Biochemist: The target is a carboxypeptidase regulatory-like domain-containing protein from Variovorax: MHTSFQSLLLRGAVVCACAAAPWMAQSQSVDATAMPAMKVQGSARFACGGIGSDESTAMRAAMKDHPLSLLFARADGAYLAEIAVTIKDANGATALAMRASGPVCLIDLPAGRYTVEAATEGMTKSQTVTLGRGSKTADFRF

The starting minibinder is: MSEEELFKLLYEKFKKKNPEELKNKISKSVFRVGVKRTYAVMEKEGISEEEAYDYLEEQMYKLFDLPPQ

The two are predicted to dock like this:
Amino acid sequence: MHTSFQSLLLRGAVVCACAAAPWMAQSQSVDATAMPAMKVQGSARFACGGIGSDESTAMRAAMKDHPLSLLFARADGAYLAEIAVTIKDANGATALAMRASGPVCLIDLPAGRYTVEAATEGMTKSQTVTLGRGSKTADFRF
Amino acid sequence: MSEEELFKLLYEKFKKKNPEELKNKISKSVFRVGVKRTYAVMEKEGISEEEAYDYLEEQMYKLFDLPPQ
């Protein structure tokens, strides 16, 4: 009786043969680490990129998981980077100020109304967004 | 070599090798970010100029697809 129970425990350890599933999950972890590291500025978290295959794939997959995404291109369709970004809250205080290192930024901010200002090539554009439910995308064309 | 010298070298090669459609999708600002990344890899890992160009070109072909205007 006791010997059979030990054999059953060894068969339970054979469930570790399903450890291949953690190995497949490890592949998913590698995809997640392809995303640029999130930076913190006050109450804001952000990452910019969208240059390179793994980075582009990771950031596109992550857009639904972040309150705000910013996209930057010229009116002729050329992708832009090095965009001066300033986000102000409803009181006019700066919630985030940074330079976008790629055509896509993912941004976490508390719920509220914000004005997103983006400047490049001698032009400045702004959009107002309200964050609180789902994900929002602000598309800037210069 | 400097990062700016690398930019000039790789940008000239990129313009000669690639179709106008690809060149029109990539601003100098995006290309410069790619060169900055490539320069860091060259300093850290000591790759050749040929390997650097291949690394950069792959980055340019795999840009994030923006929605249509």

How does it sit?

Structural biologist: All structures and binding effects here are computed, not measured. On the binder's third helix, V30 rests against target I51, Y79 and L80, V33 meets target I51 and E82, and R37 forms a salt bridge with target E55. Binder K25, S27 and S29 hydrogen-bond to the target backbone at Y79 and A81. On the binder's fourth helix, L63 covers target I51 and Y79, while F64 lies against target G50, S56, R60 and V104.

Biochemist: Suppose S27Y and F64Y were introduced into the binder. What would happen to its binding?

Structural biologist: It would probably weaken. Binder S27 hydrogen-bonds to the backbone of target Y79, and F64 has close neighbours. Tyrosine may be too long for one site or too polar for the other, but the mutant cannot be placed reliably. The starting design remains our reference, the best so far.

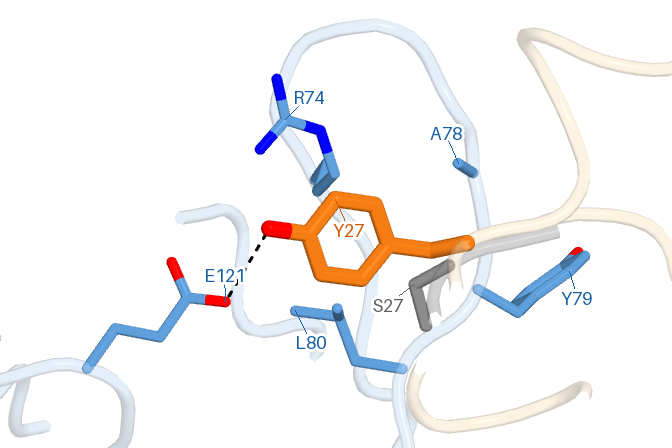
Binder S27Y near target R74, A78, Y79, L80 and E121, with the old side chain gray, the new one orange and target residues blue. These views use one predicted model apiece and draw its polar contacts as dashes; the text goes by what most predictions agree on, which may be fewer bonds.

Biochemist: Briefly: V30W with L66W, and binding?

Structural biologist: Predicted to impair it. Binder V30 occupies a hydrophobic patch, and L66 contacts target L71, A73 and Y79. Tryptophans may crowd these sites, though no dependable structure shows it. Neither is kept.

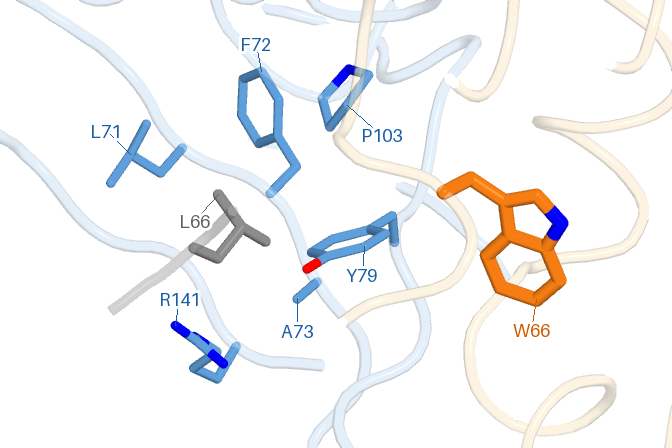
Binder L66W, overlaid on the reference pose, near target L71, A73 and Y79.

Biochemist: Would I26V and L63M help or hurt the interaction?

Structural biologist: Neither, really, by prediction. Binder position 26 has no lasting contact either way. M63 keeps leucine's contacts with target I51 and Y79 and also reaches P103, so a flexible hydrophobic chain seems tolerated. The reference stands.

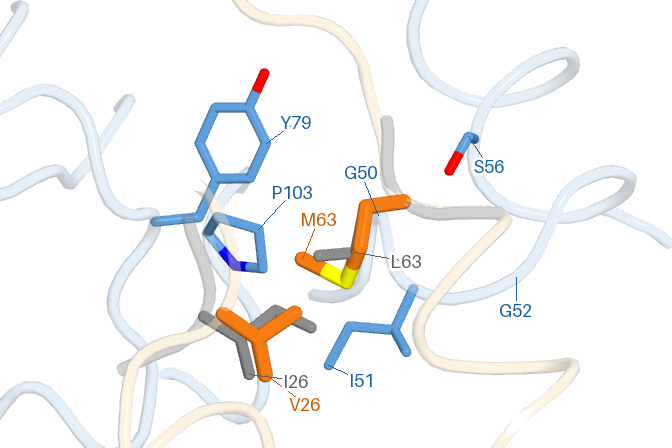
Binder L63M and I26V near target I51, Y79 and P103, with the old binder overlaid on the new pose.

Biochemist: Is the interaction likely to be reinforced by S29F and K62T?

Structural biologist: No, likely undermined. Phenylalanine lacks the hydroxyl that binder S29 offers the backbone of target A81, and threonine may not reach target G52 and S53 as K62 does. The mutant's placement is uncertain, so either could be responsible. Both are dropped.

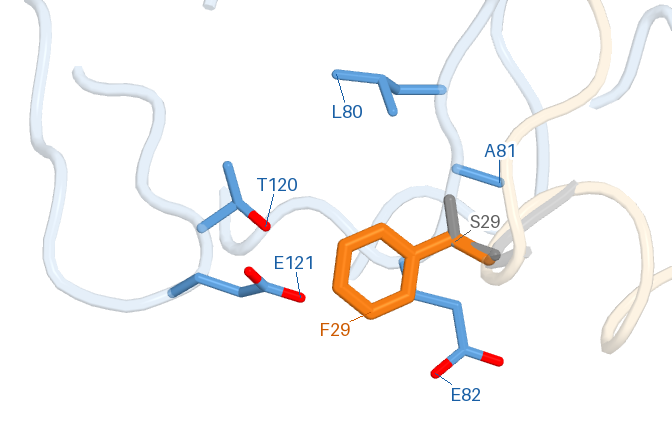
Binder S29F near target L80, A81, E82 and E121.

Biochemist: Hypothetically, would K13D and L63I make this binder worse or better?

Structural biologist: Far better in predicted binding, and this becomes the reference. Binder position 13 has no stable contact before or after. I63 keeps target I51, leaves Y79 and gains a backbone hydrogen bond with target S53. The binder shifts, bringing its F64 onto target I51 and G52. Binder K25 and R37 lose their hydrogen bonds to the target backbone, and binder K62 leaves target G52. Isoleucine's branching near the backbone may favor this seating, but neither replacement is tested alone.

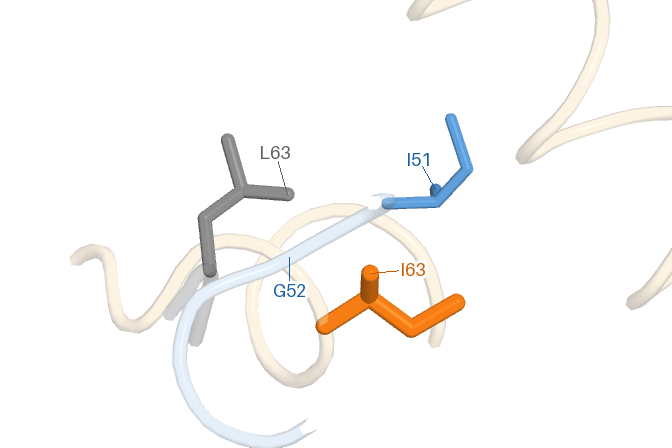
Binder L63I near target I51 and G52, with the old binder overlaid on the new pose.

Biochemist: Suppose L22F and E49D were introduced. What would happen?

Structural biologist: Binding would likely improve, so both join the reference. Binder L22 only grazes target R74 and A78, and neither F22 nor position 49 holds a steady contact. Neighbouring binder K23 gains a hydrogen bond from its backbone to target R74, suggesting an indirect effect.

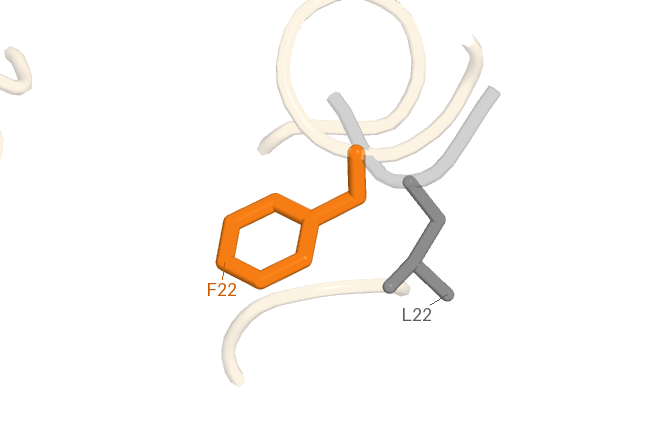
Binder L22F, with no target residue close enough to draw.

Biochemist: Briefly: K23H with K25F, and binding?

Structural biologist: Expected to impair it. Binder H23 loses that bond to target R74 and merely brushes the loop there. Binder F25 regains the backbone bond with target Y79, apparently without compensating. The reference holds.

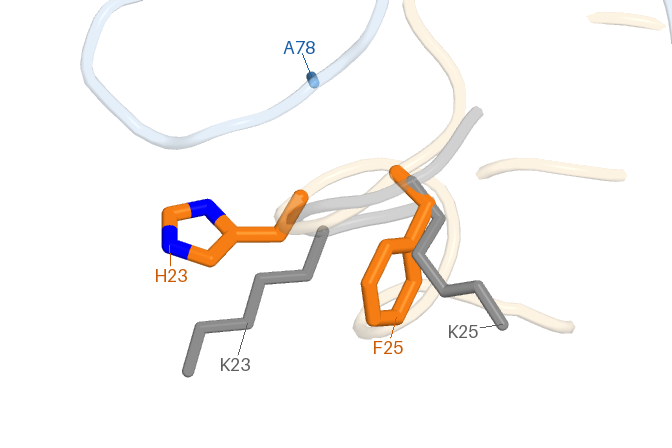
Binder K23H and K25F near target A78.

Biochemist: Would N24K, R32K and I63L help or hurt?

Structural biologist: Neither, as modelled, so none is kept. Binder K24 and K25 gain backbone bonds with target A78 and Y79, while position 32 stays unengaged. L63 retains isoleucine's contacts and adds target G52, but binder F64 leaves target I51. Leucine's return at no net cost cautions against crediting isoleucine alone for the earlier gain.

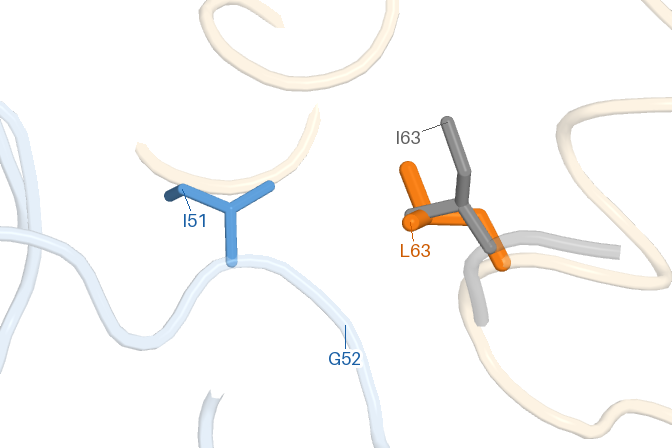
Binder I63L near target I51 and G52.

Biochemist: Is the interaction likely to be reinforced by R37F and I63Y?

Structural biologist: No, likely undermined severely. Binder R37 and I63 both lean on target I51, and the arginine pairs with target E55. Phenylalanine cannot form that salt bridge, and tyrosine may be too bulky, though no trustworthy arrangement emerges to confirm either cause. The reference is unchanged.

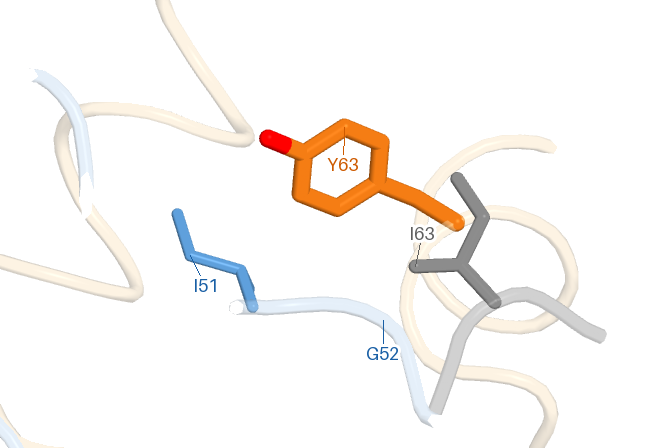
Binder I63Y near target I51 and G52.

Biochemist: Hypothetically, would R32A and R37M make binding worse or better?

Structural biologist: Far worse, as computed, and both are discarded. The mutant has no convincing placement. Binder R32 has no regular partner in the reference, so suspicion falls on R37M: methionine is long and could cover target I51, but offers target E55 no charge. Still, the replacements come together, and both remove positive charge.

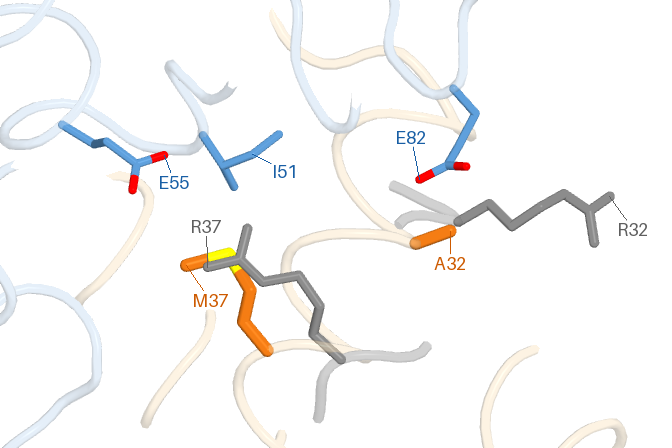
Binder R37M and R32A with target I51, E55 and E82.

Biochemist: Suppose V30W and R37W were introduced. What then?

Structural biologist: Binding would probably weaken greatly. In the reference, binder V30 nestles against target Y79, L80 and P103. Tryptophan may not fit there, and at binder position 37 it removes the charge facing target E55. The new contacts cannot be assigned, and the reference stays.

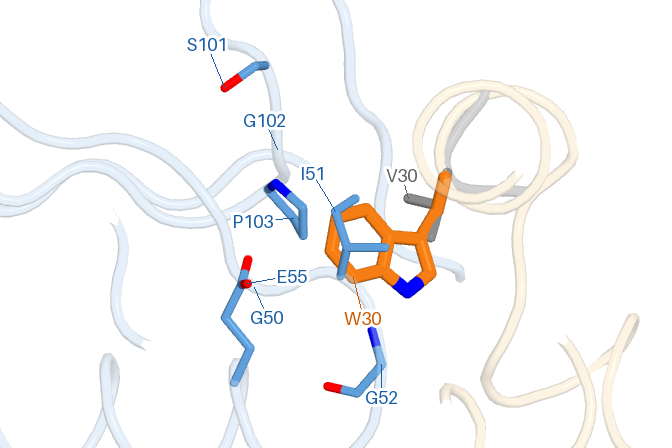
Binder V30W, overlaid on the reference pose, near target I51, E55, S101 and P103.

Biochemist: Briefly: K25R, S29E and I63L, and binding?

Structural biologist: Predicted to impair it, so none carries forward. Binder E29 still touches target A81 but loses serine's hydrogen bond and brings negative charge near target E121, a plausible penalty. Binder R25 gains packing and a backbone bond with target Y79, and L63 adds target G52. Meanwhile, binder K23 loses target R74, and binder F64 loses target I51, so the blame may be shared.

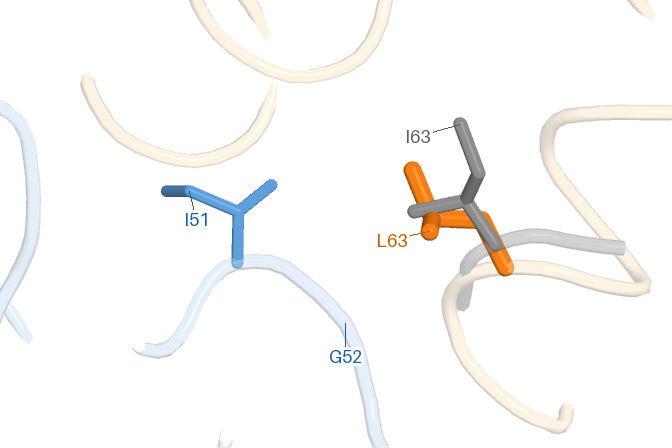
Binder I63L beside target I51 and G52.

Biochemist: Would V30S, I63H and F64S help or hurt?

Structural biologist: Hurt badly, the prediction says. These binder positions cover the target's surface around I51, Y79 and L80. Making them polar presumably sacrifices the benefit of burying hydrophobic groups, although the resulting complex is too uncertain to interpret. We keep the reference.

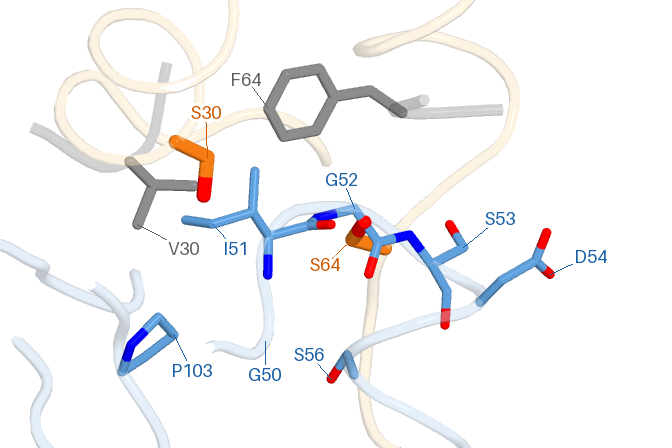
Binder V30S and F64S, overlaid on the reference pose, near target I51, G52, S53 and P103.

Biochemist: Is the interaction likely to be reinforced by V30L and K36R?

Structural biologist: No, likely left as is. Binder L30 trades target L80 for I51, and R36 forms a salt bridge with target E82 that lysine does not. Binder V33 gains target A81 and binder K25 bonds with target Y79, but binder K23 loses target R74. The changes may offset each other, and the reference stands.

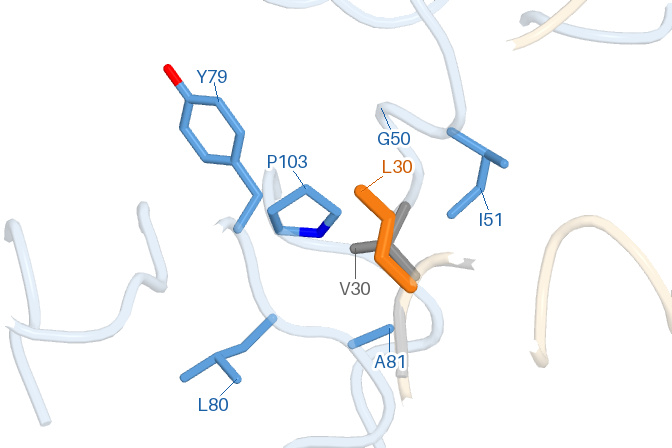
Binder V30L near target I51, Y79, L80 and P103.

Biochemist: Hypothetically, would K16Q, K36R and D65N make binding worse or better?

Structural biologist: Better, by prediction, making this the reference. Binder R36 again pairs with target E82, and N65 hydrogen-bonds to target S53, which aspartate only skims. Removing negative charge near target D54 may also help. Binder position 16 remains without a firm contact, V30 loses target P103, and I63 loses its backbone bond with target S53. The new polar contacts could explain the gain, but no replacement is isolated.

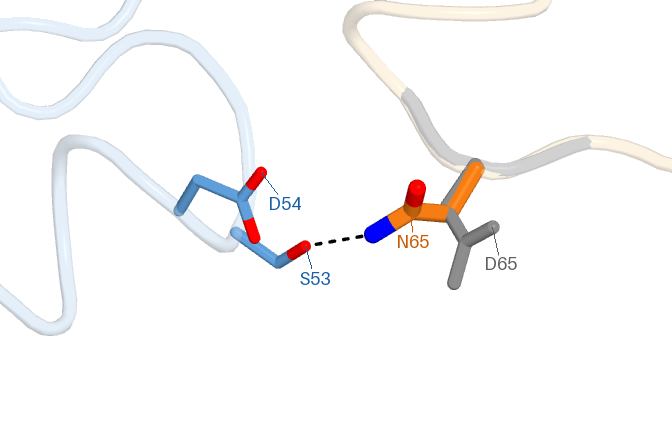
Binder D65N near target S53 and D54, with the old binder overlaid on the new pose.

Biochemist: Suppose N24D and G34A were introduced. What would happen?

Structural biologist: Binding would probably weaken, so neither is kept. Binder D24 gains a backbone bond with target A78 but stays against target D76, where like charges may repel. Binder A34, like glycine, hardly reaches target I51. Binder I63 regains its bond with target S53, while binder V33, F64 and N65 lose target S101, I51 and S53, respectively.

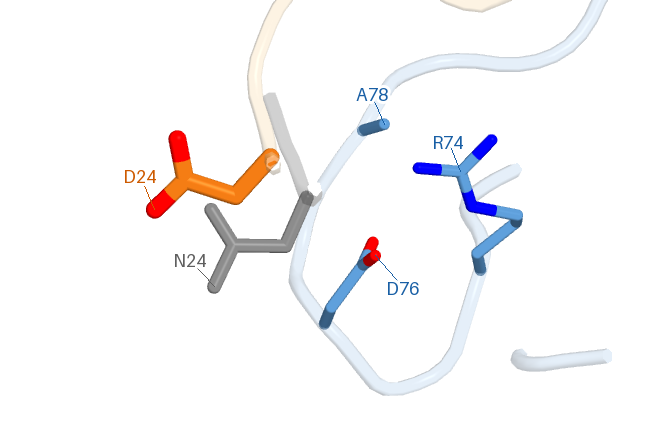
Binder N24D near target R74, D76 and A78.

Biochemist: Which design is best overall?

Structural biologist: The one carrying K13D, K16Q, L22F, K36R, E49D, L63I and D65N. Its interface is confidently modelled, and its predicted binding is far better than the starting design's: MSEEELFKLLYEDFKQKNPEEFKNKISKSVFRVGVRRTYAVMEKEGISDEEAYDYLEEQMYKIFNLPPQ

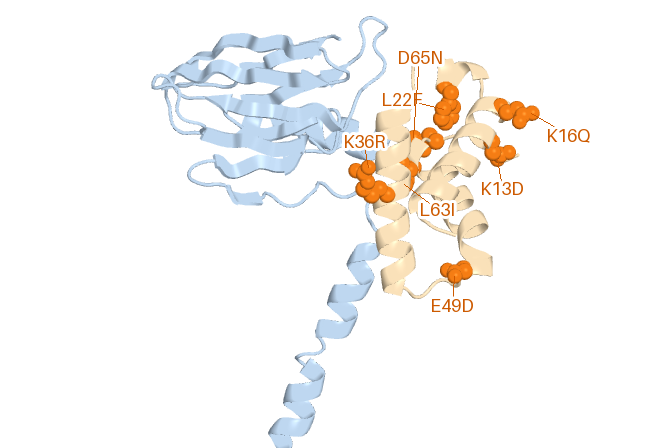
The whole final complex, with the target pale blue, the binder pale orange and side chains that differ from the start as orange spheres.

Biochemist: What does this target want from a binder?

Structural biologist: The predictions favor a hydrophobic centre over target I51, Y79 and L80: modest aliphatic side chains at binder positions 30, 33 and 63, with phenylalanine at 64. Around it, they favor binder R37 facing target E55, and R36 facing target E82 together with neutral N65 at target S53. Small hydroxyl side chains at binder positions 27 and 29 suit the target backbone at Y79 and A81, and the backbone of binder K23 suits target R74.

Because the replacements come in groups, the warnings are inferences. On the binder, avoid bulky aromatics at 27, 29, 30 and 63, polar residues in the hydrophobic centre, and loss of the charge at 37. Avoid acids at 24 and 29 too, where they approach target D76 and E121.